Biochemist: The target is a MerR family transcriptional regulator: MTSGPEWTIAQIADEFGVTHRTIRHYEDLGLVSPERRGTQRIFHRRDRTRLKLILRGKRLGFPLEEIRTIVDLFDAPRGRRAQLEYVLDQIDARRTDLEQRLKDVQDAIAELGDFERSCRADLDRLAPPRP

The starting design is a 90-residue minibinder: MSERERRISKEAYRAYVSIVRGARDPRDLIRRAREGYRIAKRMLREAGDEELIELIEWNRRMLERAGDDPELLKFYIDLAEIGLDGLERE

Here is the predicted structure of the unmutated complex.
Amino acid sequence: MTSGPEWTIAQIADEFGVTHRTIRHYEDLGLVSPERRGTQRIFHRRDRTRLKLILRGKRLGFPLEEIRTIVDLFDAPRGRRAQLEYVLDQIDARRTDLEQRLKDVQDAIAELGDFERSCRADLDRLAPPRP
Amino acid sequence: MSERERRISKEAYRAYVSIVRGARDPRDLIRRAREGYRIAKRMLREAGDEELIELIEWNRRMLERAGDDPELLKFYIDLAEIGLDGLERE
Repeated sequence: MTSGPEWTIAQIADEFGVTHRTIRHYEDLGLVSPERRGTQRIFHRRDRTRLKLILRGKRLGFPLEEIRTIVDLFDAPRGRRAQLEYVLDQIDARRTDLEQRLKDVQDAIAELGDFERSCRADLDRLAPPRP
Repeated sequence: MSERERRISKEAYRAYVSIVRGARDPRDLIRRAREGYRIAKRMLREAGDEELIELIEWNRRMLERAGDDPELLKFYIDLAEIGLDGLERE
């Protein structure tokens, strides 16, 4: 059941802006499993979608191991209840942590704004009037 | 699990993915995720497929928490889609 669009490793590398070495590394880690057709690797829709998820997950700050685990869980969802619950809880915790970091950055920016206003007020008291 | 129950489960999951994939913007996506979950859950309870109910419920929750973050929304939609591919192989 391999009907549908197919991609070579070169096409996949070009589409996602990654090296052939990176794609082979992901294959070695079990992140993608292209069909072997003679001497070539043929990537199907599933392989392309998995790679897209891996790269997006990396950009979002997830470790590759966590990305692999959650993608595998969705790709073969039955018979893995305890592992599913654990991984989903870990993903929830990761997102909560990222949201808190965003809040902290926003708060830090606001604090710098307050400090800047204070410094400018002090400067006005110490410097000659500007022309 | 019977063949009938497997067919119902695949149909339920496919319905969820189809509804979510049709979204035009983040607010529409959240609305669709809630509706899709409600529909799929009813079908999956008939099939007794509690594991798929949990998976879809988690996906809905993550879509809601993503708000209007396009990269997170795309990530969780793609996750749901890979799950459909997995079920179709059964």

How does it sit?

Structural biologist: Its third and fourth helices do most of the touching. Binder Leu55, Trp58, Phe75, Leu79 and Ile82 cover a hydrophobic patch including target Leu53, Phe74 and Leu88, while acidic side chains meet the surrounding arginines. All structures and binding effects here are computed, not measured.

Biochemist: Binder Met62 grazes target Asp92, and binder Leu72 rests on target Leu60. Does the M62Q, L72Y variant outperform the start?

Structural biologist: Yes, it is predicted to, and it becomes the template for further changes. Gln62 hydrogen-bonds to target Asp92, and Tyr72 reaches target Arg95 as well as Leu60. Either could help.

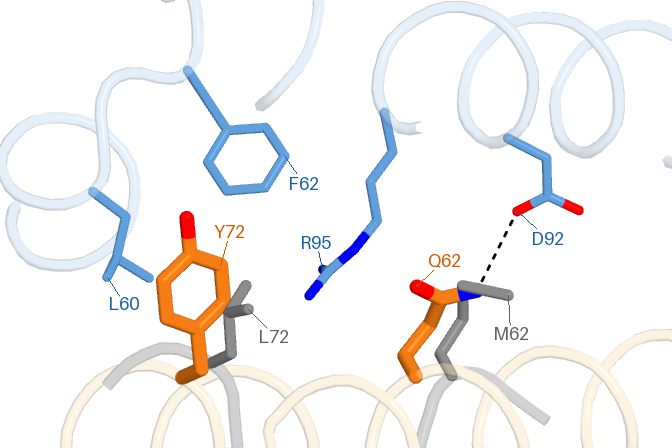
L72Y and M62Q (old side chains gray, new orange) with target Leu60, Asp92 and Arg95 (blue). These views use one predicted model apiece and draw its polar contacts as dashes; the text counts only contacts that most of the models share.

Biochemist: Binder Asp78 forms salt bridges with target Lys52 and Arg56. Suppose D78I were introduced. What would happen to binding?

Structural biologist: It would probably weaken greatly. No reliable pose emerges, plausibly because isoleucine cannot pair with those charges.

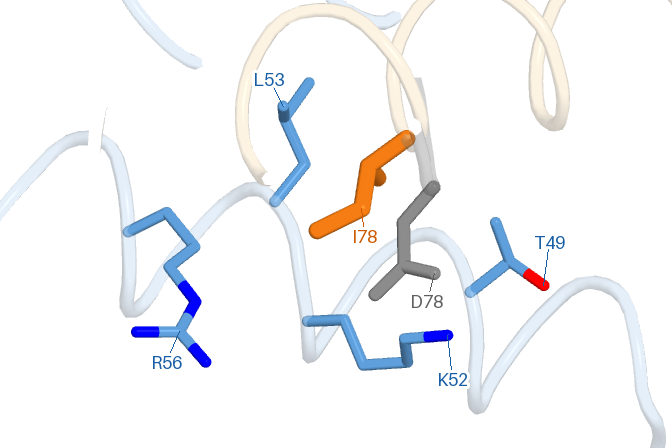
D78I with target Lys52, Leu53 and Arg56.

Biochemist: Binder Glu54 and Lys74 lie near like charges, target Glu85 and Arg56, while binder Tyr76 skims target Phe62 and Arg95. Is the binder improved by E54Q, K74E and Y76I?

Structural biologist: It appears so in the model, making this the template. Gln54 lightly touches target Arg81, Glu74 lies against target Arg56, and Ile76 has no lasting contact. Reduced repulsion may help, though no change is isolated.

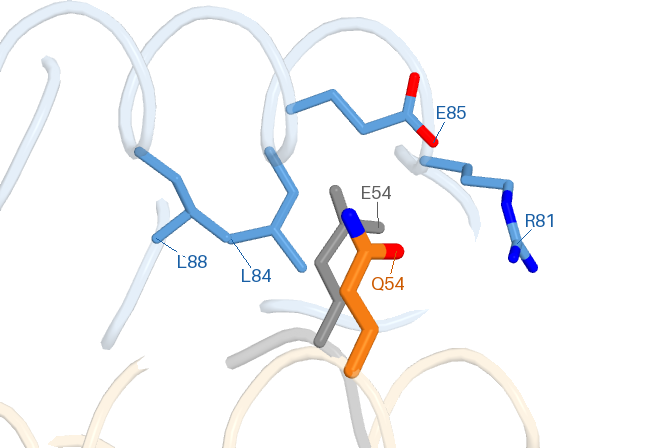
E54Q with target Arg81, Glu85 and Leu88.

Biochemist: Binder Leu52 brushes target Pro77 and Arg78; binder Leu79 contacts target Leu53 and Phe74. Does L52F with L79K outperform the template?

Structural biologist: No, predicted binding is far worse, and the pose shifts. Phe52 settles against both neighbours, but Lys79 loses target Leu53. Charge in a hydrophobic patch may be responsible.

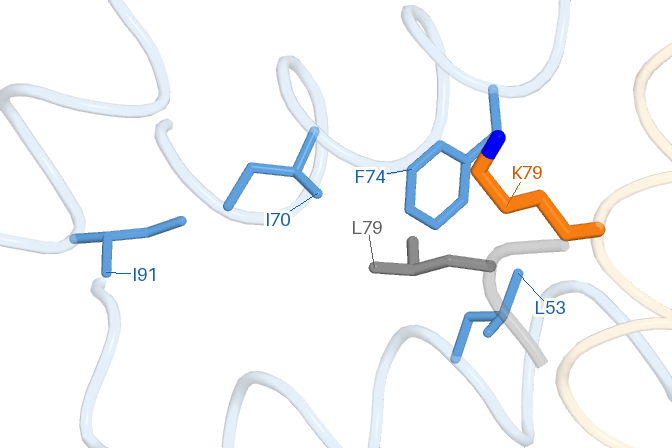
L79K with target Leu53 and Phe74.

Biochemist: Binder Tyr72 touches target Leu60 and Arg95, binder Glu74 meets target Arg56, and binder Ile82 nestles among target Thr49, Arg50, Leu53, Phe74 and Asp75. What would Y72L, E74K and I82V do?

Structural biologist: Binding would probably weaken sharply, with no dependable pose. Reduced packing and restored repulsion could both contribute.

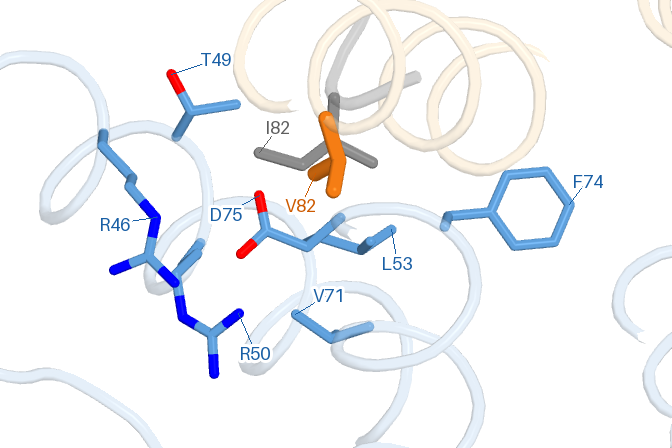
I82V with target Thr49, Leu53 and Phe74.

Biochemist: Is the binder improved by W58F, F75I and D78Q?

Structural biologist: Binder Trp58 covers target Phe74, Leu88 and Ile91; binder Phe75 contacts target Leu53, Arg56, Gly57, Leu60 and Phe62; binder Asp78 holds its two salt bridges. With all three replaced, predicted binding is much worse. The pose is too uncertain to assign blame.

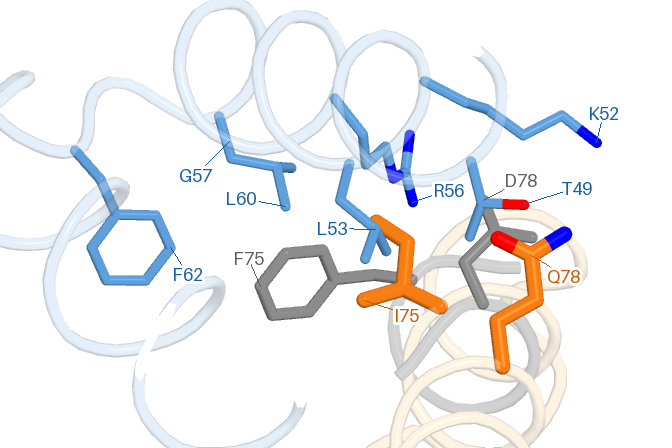
F75I and D78Q with target Lys52, Arg56 and Leu60.

Biochemist: Binder Tyr72 spans target Leu60 and Arg95, while binder Ile76 lacks a steady partner. Does Y72L with I76Y outperform the template?

Structural biologist: No, it underperforms badly in prediction. Leu72 keeps only target Leu60, Tyr76 grazes target Arg95, and binder Asp69 loses its salt bridge to that arginine. Tyr72 may help position it, but the changes are not separated.

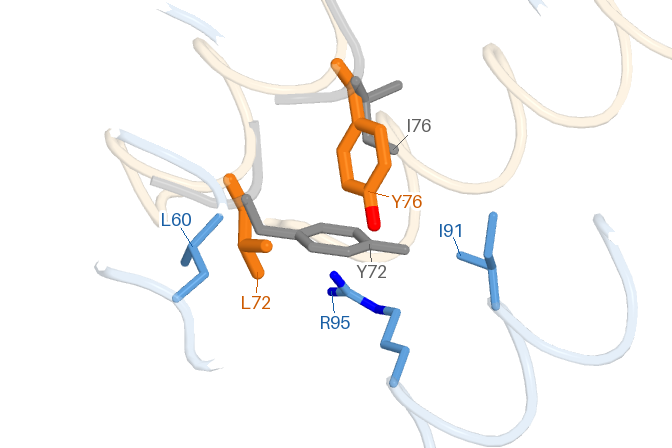
Y72L and I76Y with target Leu60 and Arg95.

Biochemist: Binder Trp58 and Gln62 hydrogen-bond to target Asp92, and binder Arg65 contacts target Arg95, Thr96 and Glu99. What if W58Y, Q62G and R65A were introduced?

Structural biologist: Binding would likely fall steeply. Tyr58 moves onto target Leu84, Glu85 and Leu88, Gly62 has no stable contact, and Ala65 retains only target Arg95. Losing both bonds to Asp92 may contribute.

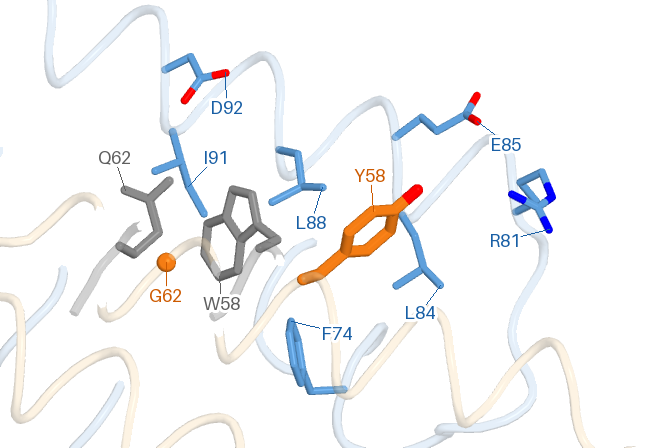
W58Y and Q62G with target Phe74, Leu88 and Asp92.

Biochemist: Is the binder improved by R65E alone, replacing the arginine bonded to target Thr96 and Glu99?

Structural biologist: It appears not; predicted binding hardly moves, so the template stays. Glu65 forms a salt bridge with target Arg95, perhaps offsetting the lost bonds.

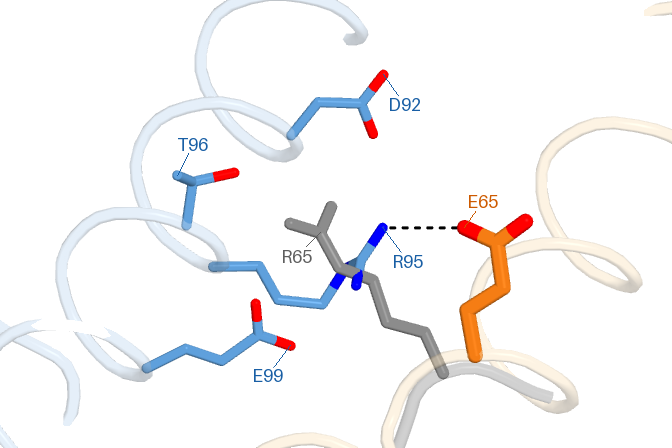
R65E with target Arg95, Thr96 and Glu99.

Biochemist: Binder Gln62 bonds to target Asp92, binder Ala66's backbone bonds to target Arg95, and binder Phe75 lies over target Gly57. Does the Q62Y, A66Q, F75Y variant outperform the template?

Structural biologist: No, it is predicted to do far worse, without a trustworthy pose. All three side chains grow, so crowding is possible, but no contacts confirm it.

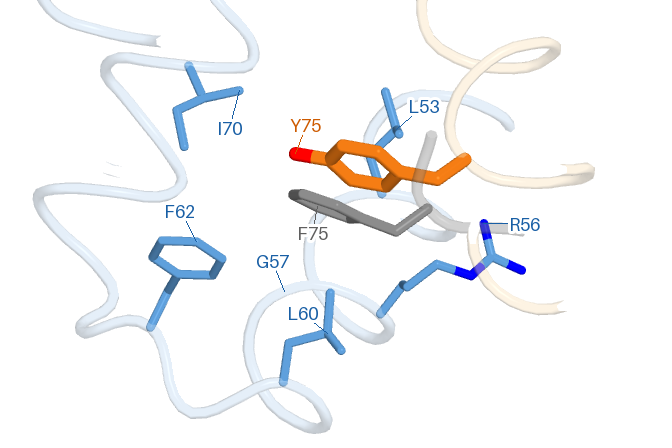
F75Y with target Leu53, Gly57 and Leu60.

Biochemist: Binder Leu55 touches target Phe74, Pro77 and Leu84; binder Glu74 and Ile82 meet target Arg56 and Leu53, respectively. What would follow from L55F, E74R and I82Q?

Structural biologist: Much weaker binding is expected. Phe55 loses target Pro77, Arg74 faces target Arg56, and Gln82 bonds to target Val71's backbone but leaves Thr49 and Arg50. Repulsion and poorer packing are plausible causes.

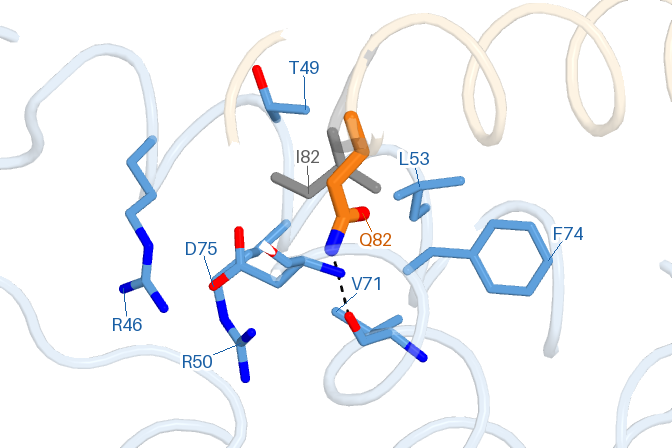
I82Q with target Thr49, Arg50 and Val71.

Biochemist: Is the binder improved by I82H alone, in that pocket between target Leu53 and Phe74?

Structural biologist: It appears not; computed binding worsens greatly. His82 hydrogen-bonds to target Asp75 and Val71's backbone, while binder Trp58 loses target Phe74. The new bonds may not repay burying a polar ring.

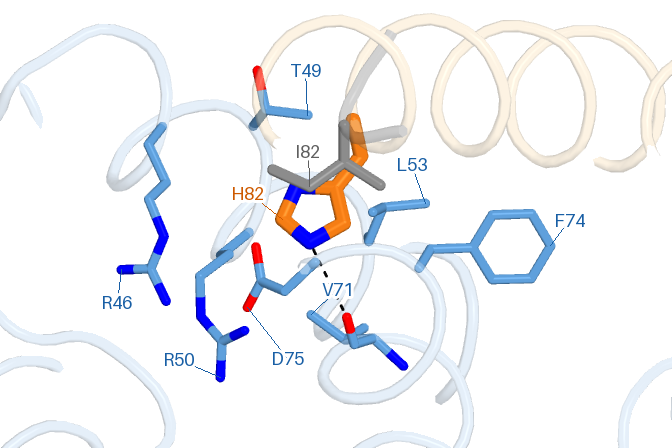
I82H with target Val71, Phe74 and Asp75.

Biochemist: Binder Asp85 forms a salt bridge with target Arg45. Does D85Q outperform the template?

Structural biologist: Yes, predicted binding improves, and this becomes the template. Gln85 lies along target Arg45 and hydrogen-bonds to target Thr49. Its longer reach seems worth more than the charge.

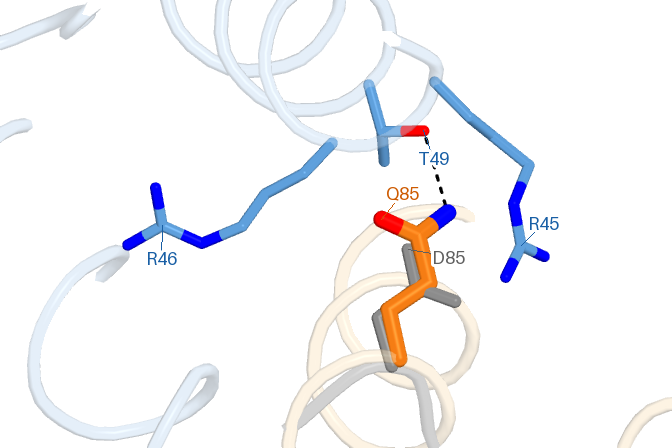
D85Q with target Arg45 and Thr49.

Biochemist: Binder Asp49 pairs with target Arg78, and binder Arg89 with target Asp75. Suppose D49V and R89V were introduced?

Structural biologist: Binding would probably drop sharply. Val49 makes no steady contact and Val89 only brushes target Arg46, suggesting that one or both salt bridges matter.

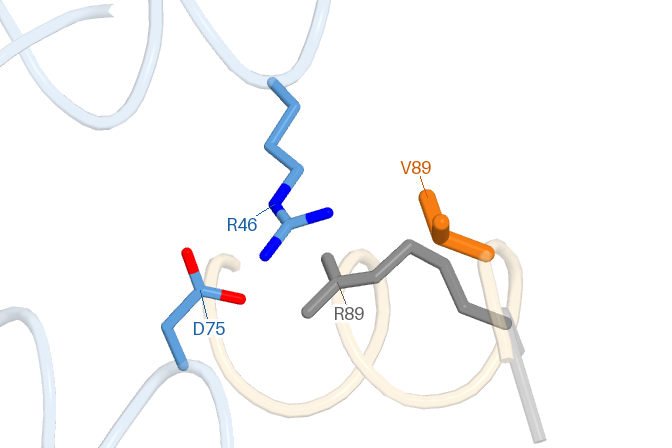
R89V with target Arg46 and Asp75.

Biochemist: Binder Glu74 rests on target Arg56, and binder Leu79 on target Leu53 and Phe74. Do E74P and L79F improve things?

Structural biologist: Apparently not; the prediction is far worse and the pose unresolved. Proline may disrupt the helix, or phenylalanine may crowd the interface.

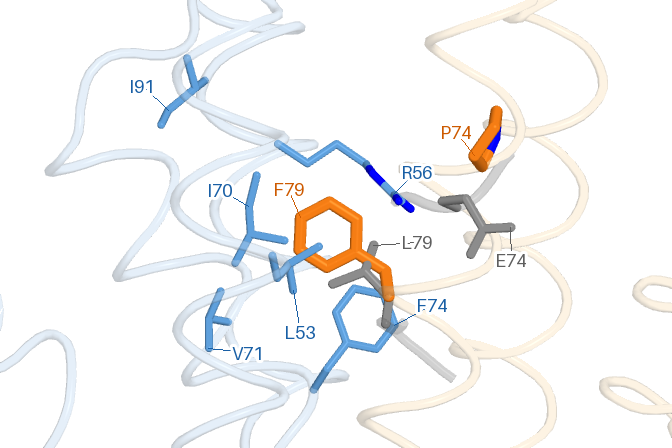
L79F and E74P with target Leu53, Arg56 and Phe74.

Biochemist: Binder Asp69 pairs with target Arg95, while binder Leu87 just reaches target Arg78. Does D69A with L87A outperform the template?

Structural biologist: No, modelled binding is much poorer, with no convincing placement. The lost salt bridge could matter, as could effects on the binder's fold.

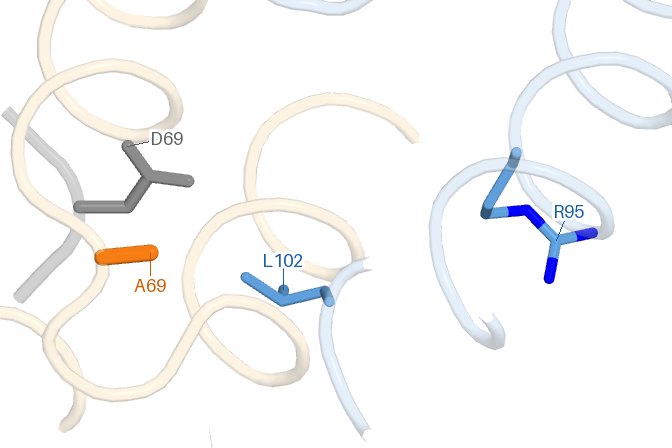
D69A with target Arg95 and Leu102.

Biochemist: Binder Ala66 bonds to target Arg95 through its backbone. What would A66E do to binding?

Structural biologist: Little change is predicted, so the template stands. Glu66 finds no steady partner, but binder Asp68 replaces Asp69 in pairing with target Arg95, possibly compensating.

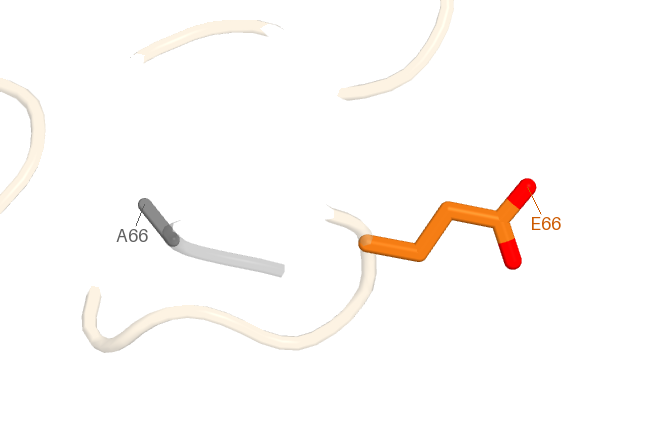
A66E, with the old binder laid onto the new pose and no target residue near enough to draw.

Biochemist: Is the binder improved by I82F, where isoleucine sits among target Thr49, Leu53 and Phe74?

Structural biologist: It appears not; predicted binding falls steeply. Phe82 additionally reaches target Arg46 and Val71, but binder Gln54 loses a hydrogen bond to target Arg81. The ring may be too bulky for the helices to seat well.

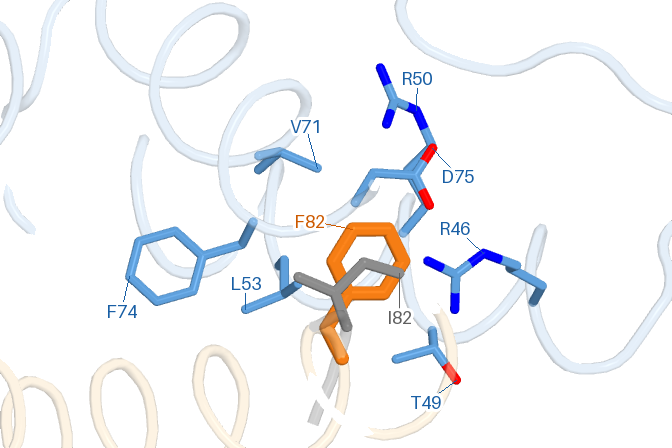
I82F with target Arg46, Leu53 and Val71.

Biochemist: Binder Phe75 fills the site around target Leu53, Gly57 and Leu60. Does F75H outperform the template?

Structural biologist: No, it is predicted to underperform by a wide margin. His75 touches only target Arg56, so the smaller, polar ring probably suits this hydrophobic site poorly.

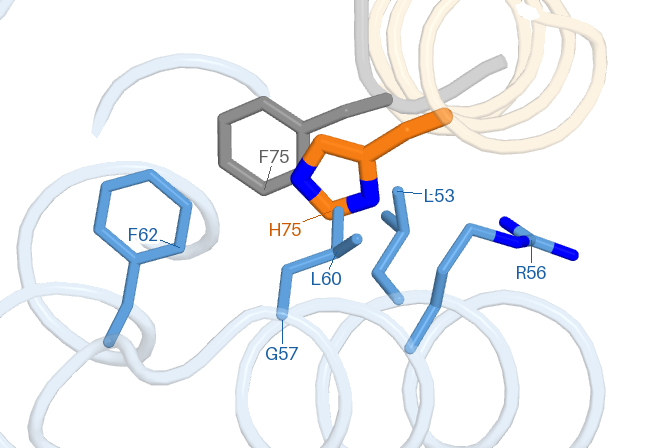
F75H with target Leu53, Arg56 and Leu60.

Biochemist: Which design is best overall?

Structural biologist: The one carrying E54Q, M62Q, L72Y, K74E, Y76I and D85Q: MSERERRISKEAYRAYVSIVRGARDPRDLIRRAREGYRIAKRMLREAGDEELIQLIEWNRRQLERAGDDPEYLEFIIDLAEIGLQGLERE

It is predicted to bind far better than the start, with a confidently modelled interface.

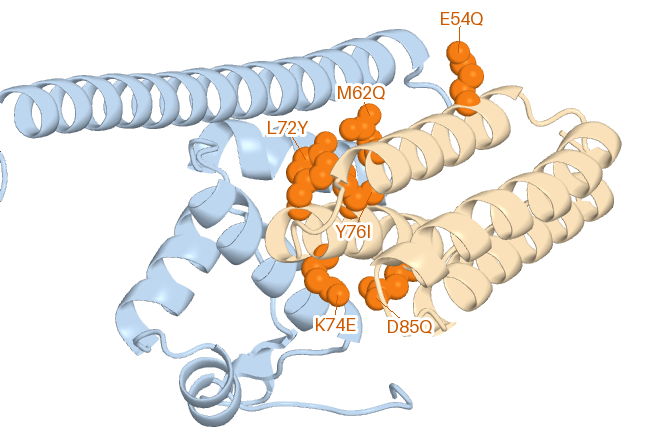
The final complex, target pale blue and binder pale orange, with changed side chains as orange spheres.

Biochemist: What does this target want from a binder?

Structural biologist: The predictions favor a closely fitted hydrophobic centre of binder Leu55, Trp58, Phe75, Leu79 and Ile82. Single changes support phenylalanine at 75 and the compact, branched isoleucine at 82; evidence for the others comes from combined changes.

Around that centre, they favor an acid at binder 78 for target Lys52 and Arg56, and glutamine at binder 85 to reach target Thr49. Binder Gln62 with Tyr72 helps as a pair, and Gln54, Glu74 and Ile76 as a group. Binder positions 65 and 66 each tolerate glutamate.

They disfavor polar or oversized side chains in the centre, even when these add contacts, and variants that strip salt bridges from binder Asp49, Asp69, Asp78 or Arg89, although only Asp78 is changed alone.